Side-chain substitutions in a nanobody against a bacterial GST N-terminal domain-containing protein

The starting design was a 120-residue nanobody with this sequence: QVQLVESGGGLVQAGGSLRLSCAASGSTSGVDRMGWYRQAPGKQRELVAAISDDGEPHYGDFVKGRFTISRGNAKNTVYLQMNSLSVEDTAVYYCAAKKNITSINSFVYWGQGTQVTVSS

Its target was a bacterial GST N-terminal domain-containing protein: MNEPIHHGPLILYIKVGCGYCAKVLQAGQELGLVFDLKTVANPAVAEELIARGGKRQMPYLVDVDAGVEMYESDAIVEYLHQKFGPKE

Here is the predicted structure of the unmutated complex.
């Protein structure tokens, strides 16, 4: 199991039972990342997601310190690996 | 690069009102929403309000109808009308602009922040 690493806040908007969300969560676990998870089962969280990103779509990543926000599980996984993965 | 300049913060008594303004300049093409976030000491920055290019507003749950976000006619300016202020609203308020980099990636630009202090 990979050791947790130190990083700035990573917020991830998710829906329970979402396979695309699970893909991102798995990548984070492999990289030793800890997400601030926000579930859209809470209507206030759903409103917050729409306010930030413009649509009710999960997963949505916010990398707070980098100022980066993005939709799409594959893009999020690629971003996380590029930023936190092993260097070549 | 987008530059954001906030104004309108200050000290106000509980129950009072303030109006915040934010002007965006620079490379504003691709900015598709602007908004306000706030951060109190020891807390994470939280959404207050955001407004899209087409004028659709969205608010944080704690706002409860007390605040109104609006856009200026030139669309590079946003306002936050804050009414019925309480001590819990004391924070640094940041203007933010979300600029699309690709169809799915975006970057958020931030202002320097303006202090709002609500006294009892």
């Amino acid at each position: 199991m990979n050791e947790p690493i130190h990083h700035g806040p990573l917020i991830l908007y998710i829906k329970v039972g979402c396979g695309y969300c699970a893909k991102v969560l798995q990548a984070g676990q492999e990289l030793g990342l800890v997400f601030d998870l926000k579930t859209v089962a809470n209507p206030a969280v759903a409103e917050e997601l729409i306010a930030r990103g413009g649509k009710r779509q999960m997963p949505y990543l916010v990398d707070v310190d980098a100022g980066v926000e993005m939709y799409e599980s594959d893009a999020i996984v690629e971003y996380l690996h590029q930023k936190f993965g092993p260097k070549e | 690069q987008v530059q954001l300049v906030e104004s309108g913060g200050g000290l106000v008594q509980a129950g009072g009102s303030l109006r915040l303004s934010c002007a965006a300049s620079g490379s504003t093409s691709g900015v598709d929403r602007m908004g306000w976030y706030r951060q109190a000491p020891g807390k994470q920055r939280e959404l207050v309000a955001a407004i899209s290019d087409d004028g659709e507003p969205h608010y944080g749950d704690f706002v409860k109808g007390r605040f109104t976000i609006s856009r200026g006619n030139a669309k590079n300016t946003v306002y936050l009308q804050m009414n019925s202020l309480s001590v819990e609203d004391t924070a640094v308020y940041y203007c933010a602009a979300k600029k699309n980099i690709t169809s799915i990636n975006s970057f958020v630009y931030w202002g320097q922040g303006t202090q709002v202090t609500v006294s009892s």

All structures and outcomes here were computed rather than measured, with each effect resting on a prediction of the interface. Numbering runs sequentially along each chain and follows no antibody scheme.

The binder's third complementarity-determining region (CDR3) lay along a target strand, where its Ile104, Ser106 and Val108 made backbone-to-backbone hydrogen bonds with target Tyr71, Glu69 and Gly67, respectively. Between them, binder Asn105 and Phe107 rested against target Met70 and Gly67, while Lys98, earlier in the loop, met target Arg52 and Gly53. A second patch covered a target helix: Ala50 and His58 of CDR2, with framework residues Leu47 and Asp61, together contacted target Ala44, Glu47, Glu48, Ile50 and Ala51.

1. Phe107→Gln replaced the CDR3 ring that lay against target Gly67 with a polar amide. This mutant was predicted to be a weaker binder than the starting design and was set aside. It could not be placed reliably on the target, so lost ring packing was only a possible explanation.

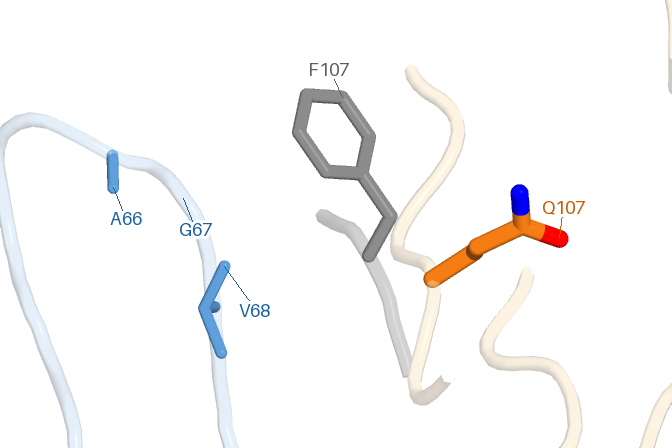
Binder Phe107→Gln, with the old side chain in gray, the new one in orange, and target Ala66, Gly67 and Val68 in blue. In every panel, a dashed line is a polar contact in that particular model; the text follows the consensus of the predictions, so the two can differ.

2. Ser106→Met lengthened a small CDR3 residue that bonded to the backbone of target Glu69 through both its own backbone and its hydroxyl. Predicted affinity fell, and serine stayed. No dependable model of the complex emerged, but methionine lacks the hydroxyl and may have crowded the paired strands.

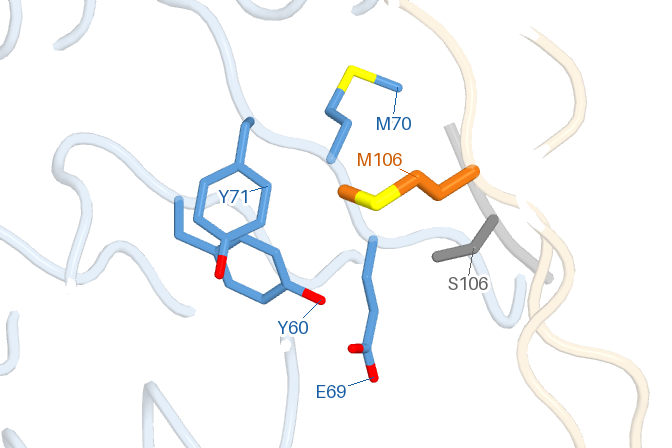
Binder Ser106→Met with target Tyr60, Glu69, Met70 and Tyr71.

3. Phe107→Thr put a short, branched, polar side chain where the binder's ring had met target Gly67. Weaker binding was computed, so the substitution was dropped. The mutant's placement was uncertain, though threonine, like glutamine, may have given up packing that mattered in the starting design.

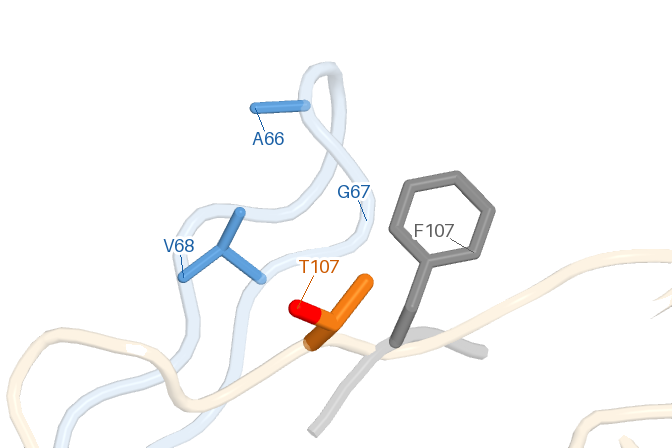
Binder Phe107→Thr with target Ala66, Gly67 and Val68.

4. Ala50→Ile enlarged the CDR2 residue that sat against Ala51 in the target helix. The mutant was predicted to bind less tightly than the starting design, and alanine was retained. Its contacts could not be assigned with confidence; a close fit between two alanines may simply have left little room for a branched chain.

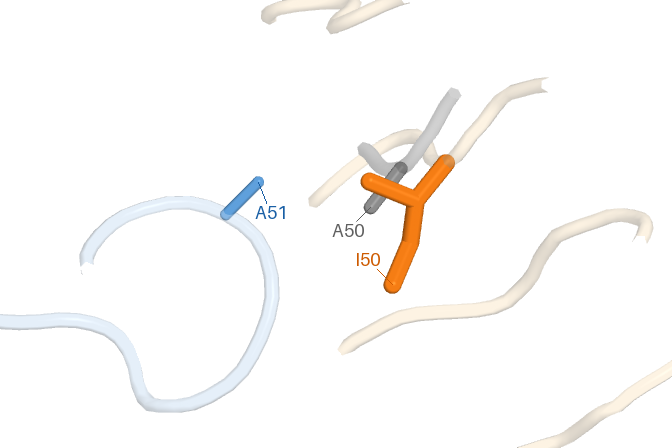
Binder Ala50→Ile with target Ala51.

5. Ile104→Leu moved the branch point of a CDR3 residue that paired with the backbone of target Tyr71 and leaned on Glu72. The modelled effect on binding was unfavorable, and leucine was not kept. No trustworthy arrangement was found, but since the two residues are isomers, shape probably mattered more than overall hydrophobicity.

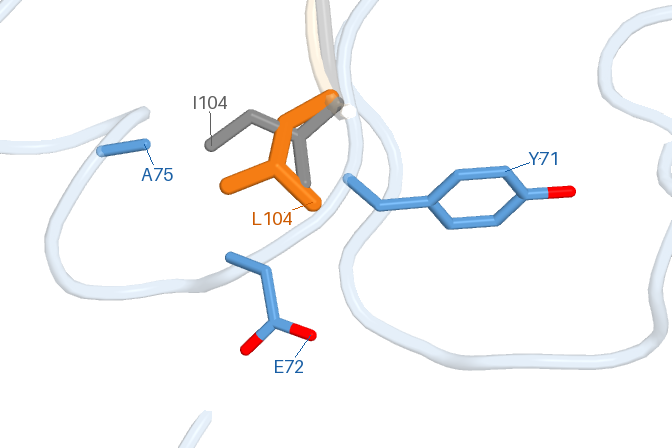
Binder Ile104→Leu with target Tyr71, Glu72 and Ala75.

6. Ser106→His put an imidazole ring in place of the binder hydroxyl that bonded to the backbone of target Glu69. The predicted consequence was greatly weakened binding, and serine again stayed. The binding geometry was unresolved. Taken with the methionine result, this suggested that the site needed a small residue, the hydroxyl, or both.

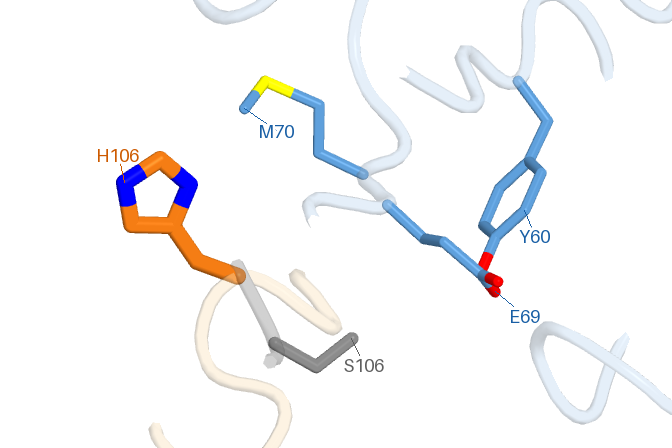
Binder Ser106→His with target Tyr60, Glu69 and Met70.

7. Arg33→Gln shortened and neutralized a CDR1 residue that only grazed the target from Ile50 to Gly54. This mutant was predicted to be a far weaker binder than the starting design and was discarded. It had no reliable placement, and arginine's faint contacts did not explain so large an effect. Perhaps the positive charge suited the backbone carbonyls exposed at the end of the target helix.

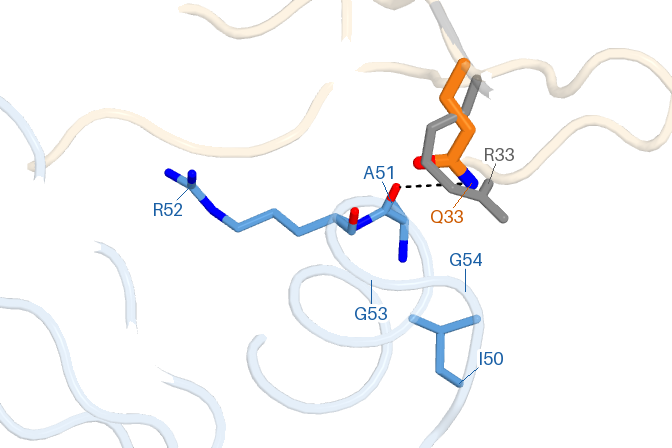
Binder Arg33→Gln with the target stretch from Ile50 to Gly54.

8. Lys98→Arg kept the charge but broadened the tip of the CDR3 side chain lying against target Arg52 and Gly53. Predicted affinity fell sharply, so lysine remained. The new contacts were uncertain, but positive charge alone was apparently insufficient, and the flat guanidinium group may have fitted poorly.

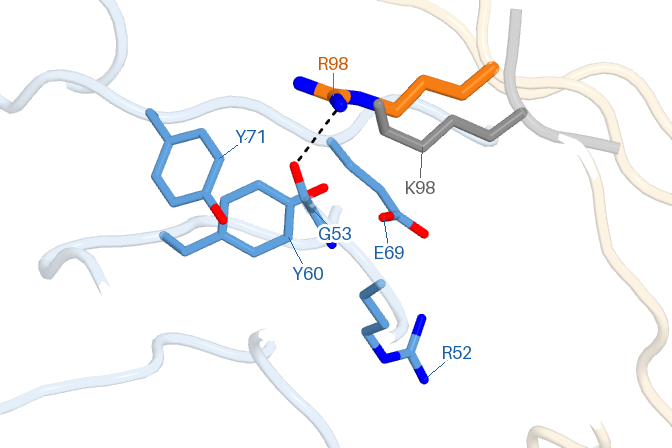
Binder Lys98→Arg with target Arg52, Gly53, Tyr60, Glu69 and Tyr71.

9. Ile104→Tyr introduced an aromatic ring at the CDR3 position that paired with target Tyr71 and touched Glu72. Much tighter binding was computed, and this mutant became the best design so far. The tyrosine kept the backbone hydrogen bond and packed against target Tyr71, Glu72 and Ala75. Its broad ring probably covered surface between strand and helix that neither isoleucine nor leucine could cover as well.

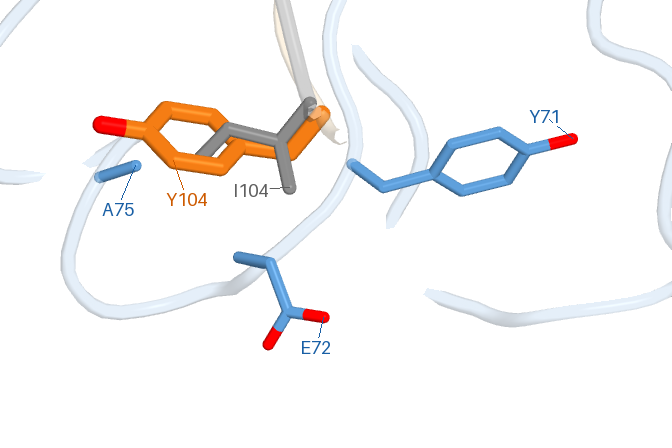
Binder Ile104→Tyr with target Tyr71, Glu72 and Ala75.

10. With Tyr104 in place, Asn105→Val made the binder residue resting on target Met70 nonpolar. The mutant was predicted to bind more tightly than the best design so far, and Val105 was carried forward. Its partner was still Met70, so the likely gain was a better chemical match, with hydrocarbon replacing an amide beside a hydrophobic side chain.

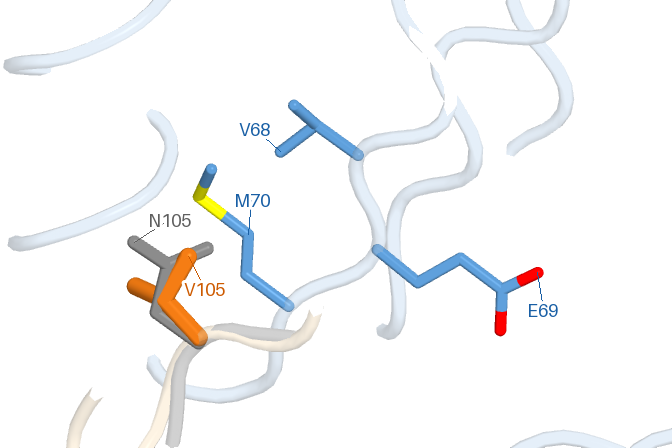
Binder Asn105→Val with target Val68, Glu69 and Met70.

11. Asn100→Leu made a similar chemical change at a CDR3 position with no persistent target contact. The modelled effect on binding was neutral, and asparagine was left in place. Leucine found no lasting partner either, which suggested that added hydrophobicity offered little without a surface to meet.

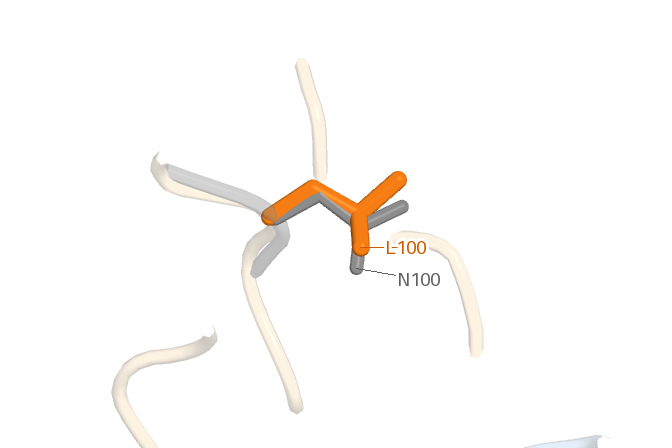
Binder Asn100→Leu, with no target residue near enough to be drawn.

12. Lys98→Arg was next made in the design carrying Tyr104 and Val105, where the lysine still lay against target Arg52 and Gly53. The predicted consequence was weakened binding, and lysine was kept. Arginine touched Gly53 and hydrogen-bonded to its backbone but no longer packed against Arg52, while binder Phe107 gained contact with target Val68. Arginine had now lost in two backgrounds, suggesting that lysine's slimmer shape mattered more than an added hydrogen bond.

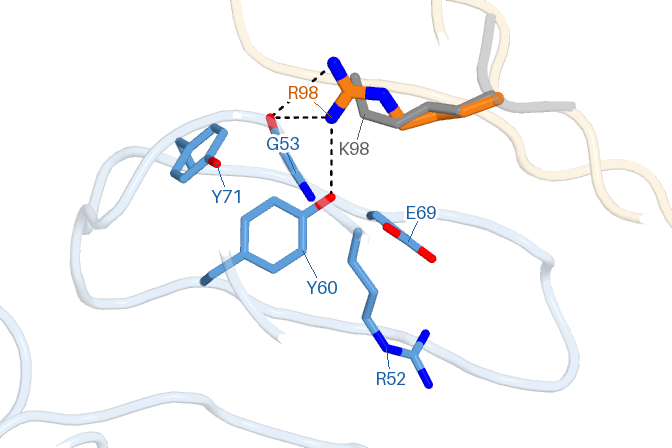
Binder Lys98→Arg beside target Arg52, Gly53, Tyr60, Glu69 and Tyr71.

13. Val105→Arg placed a long, charged side chain at the CDR3 position facing target Met70. In predicted binding, this mutant was about level with the best design so far, and valine stayed. Arginine reached target Val68, Met70 and Tyr79; binder Tyr37 also gained contact with target Arg52, and binder Tyr104 with Met70. Arginine's hydrocarbon stem may have stood in for valine, with the cost of confining a flexible, charged chain offsetting the wider contact.

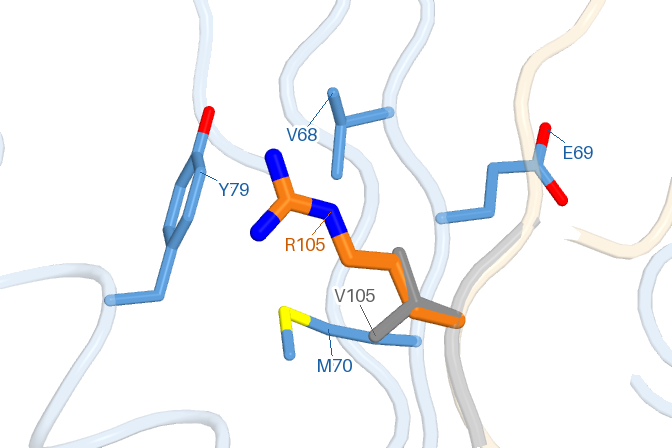
Binder Val105→Arg with target Val68, Glu69, Met70 and Tyr79.

14. Phe107→Ile exchanged the binder's ring over target Gly67 for a smaller nonpolar group. Predicted affinity held roughly steady, and the substitution was not adopted. Isoleucine settled against target Val68 instead, perhaps trading one modest contact for another. In this background, at least, a ring seemed dispensable.

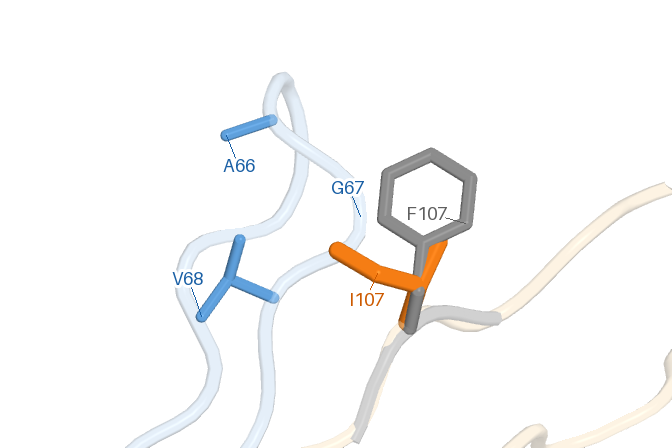
Binder Phe107→Ile with target Ala66, Gly67 and Val68.

15. Asp53→Asn, Pro57→Ala and Phe107→Gln were made together. The first two altered CDR2 residues with no consistent target contact, and the third removed the ring over target Gly67. Tighter binding was computed, and all three entered the best design so far. Binder Asn53 and Ala57 still lacked steady partners, while Gln107 hydrogen-bonded to the backbone of target Ala66 and Gly67. Those bonds may have helped, but Phe107→Gln alone had fared worse in the starting design. The difference could have come from the CDR2 substitutions or from the presence of Tyr104 and Val105, so no single substitution could be credited.

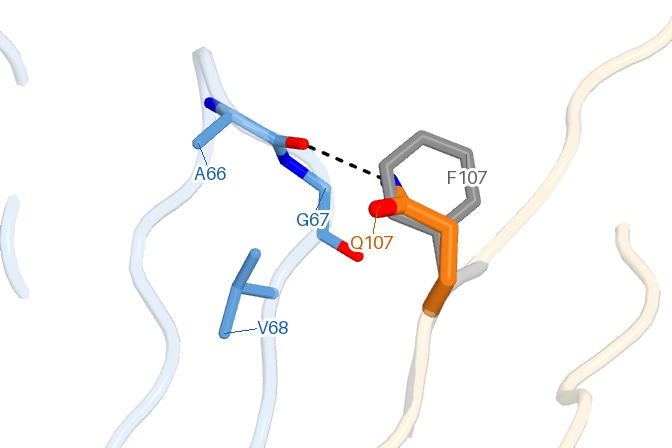
Binder Phe107→Gln beside target Ala66, Gly67 and Val68.

16. Val108→Asn made polar a CDR3 residue that paired with the backbone of target Gly67 and rested on Glu69. The mutant was predicted to bind less tightly than the best design so far and was dropped. Asparagine kept the backbone bond, packed against Gly67 and hydrogen-bonded to Glu69, while binder Lys98 regained contact with target Arg52. A surface hydrogen bond competes with water, and this one probably did not repay the loss of valine's packing and preference for strands.

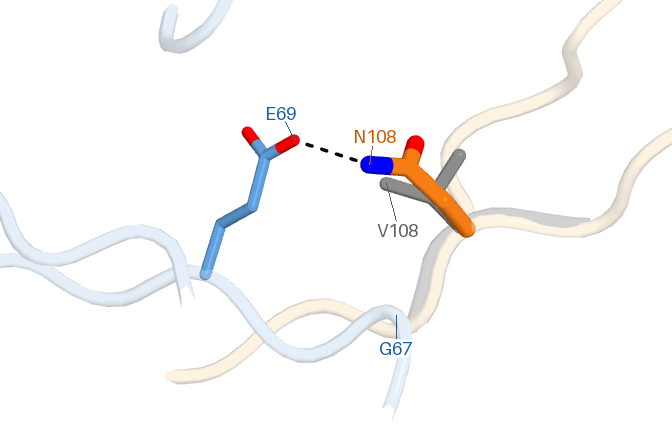
Binder Val108→Asn with target Gly67 and Glu69.

17. His58→Asn, Tyr104→Met and Val108→Leu altered both patches of the binder. His58 had hydrogen-bonded to target Glu47 and lain against Glu47, Ile50 and Ala51; Tyr104 and Val108 had paired with the target strand, their packing now being against Glu72 and Glu69, respectively. The modelled effect on binding was unfavorable, and none was kept. Asn58 retained histidine's partners, Met104 added target Ala75, and Leu108 shifted its packing to target Gly67, with both backbone bonds intact. Elsewhere, binder Arg33 met target Gly54, binder Lys98 met target Arg52, and the backbone of binder Tyr59 bonded to target Glu47. These contacts neither explained the loss nor identified its source.

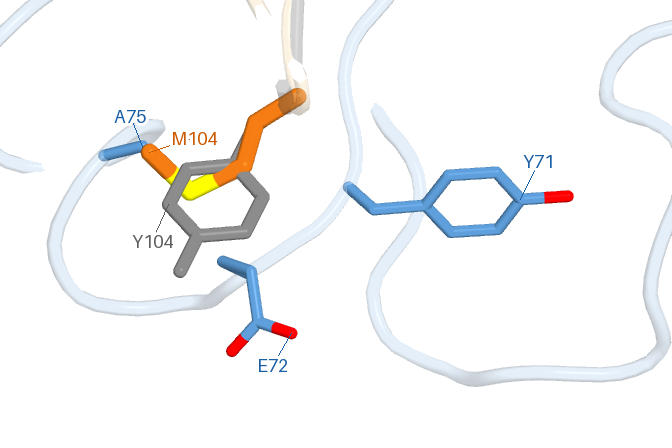
Binder Tyr104→Met with target Tyr71, Glu72 and Ala75.

18. Lys98→Leu removed the charge and some reach from the CDR3 residue lying against target Gly53. The predicted consequence was severely weakened binding, so lysine stayed. Leucine only brushed target Arg52, Tyr60 and Glu69. Binder Arg33 also moved its hydrogen bond from the backbone of target Ala51 to that of Arg52 and came against Gly53 and Gly54. Together with the arginine mutants, this pointed to a preference for a long, slender chain with a compact charged tip.

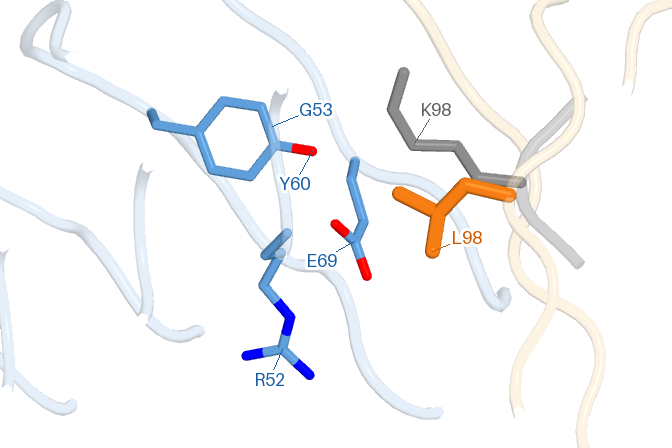
Binder Lys98→Leu with target Arg52, Gly53, Tyr60 and Glu69.

19. Arg33→Tyr, Ser106→His and Val108→Leu changed binder residues that bonded to the target backbone at Ala51, Glu69 and Gly67, respectively. This mutant was predicted to be a far weaker binder than the best design so far and was rejected. No credible placement was obtained. His106 was a plausible contributor, given its earlier result alone, but the three effects could not be separated.

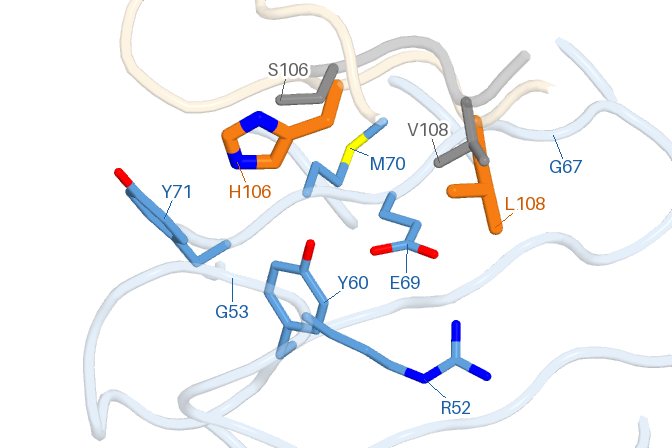
Binder Ser106→His and Val108→Leu with target residues including Tyr60, Gly67, Glu69, Met70 and Tyr71.

The best design overall was mutant 15, which carried Asp53→Asn, Pro57→Ala, Ile104→Tyr, Asn105→Val and Phe107→Gln. It was predicted to bind far better than the starting design, and its interface was modelled with confidence. Its sequence was: QVQLVESGGGLVQAGGSLRLSCAASGSTSGVDRMGWYRQAPGKQRELVAAISNDGEAHYGDFVKGRFTISRGNAKNTVYLQMNSLSVEDTAVYYCAAKKNITSYVSQVYWGQGTQVTVSS

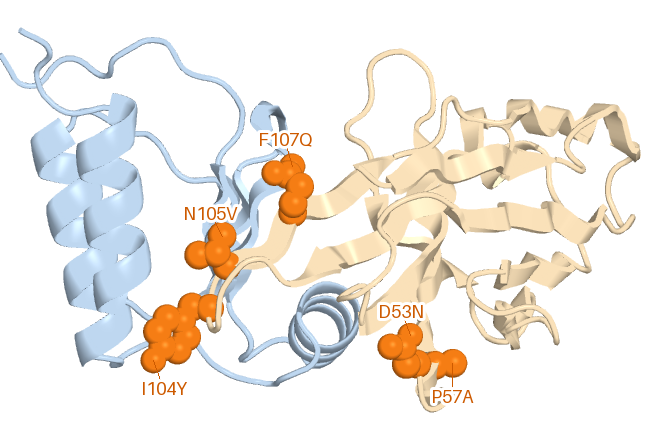
The whole final complex, with the target in pale blue, the binder in pale orange, and side chains that differ from the start as orange spheres.

For this target, the predictions favored a binder whose CDR3 backbone paired with target Gly67, Glu69 and Tyr71. Along that binder segment, they favored tyrosine's broad ring at 104, a small serine at 106 and a compact, nonpolar valine at 108. Position 105 seemed to need hydrocarbon against target Met70, from valine or the stem of arginine. Position 107 depended on context, and glutamine was favored only in company with other substitutions.

Near the end of the target helix, the predictions favored binder Arg33 and Lys98, both long and positively charged, with a small alanine at binder position 50 facing target Ala51. Binder Tyr37, Leu47, His58 and Asp61 completed that patch, though none was tested alone. The changes to avoid, as predicted, were added bulk at 50 or 106, glutamine at 33, arginine or leucine at 98, leucine at 104 and asparagine at 108.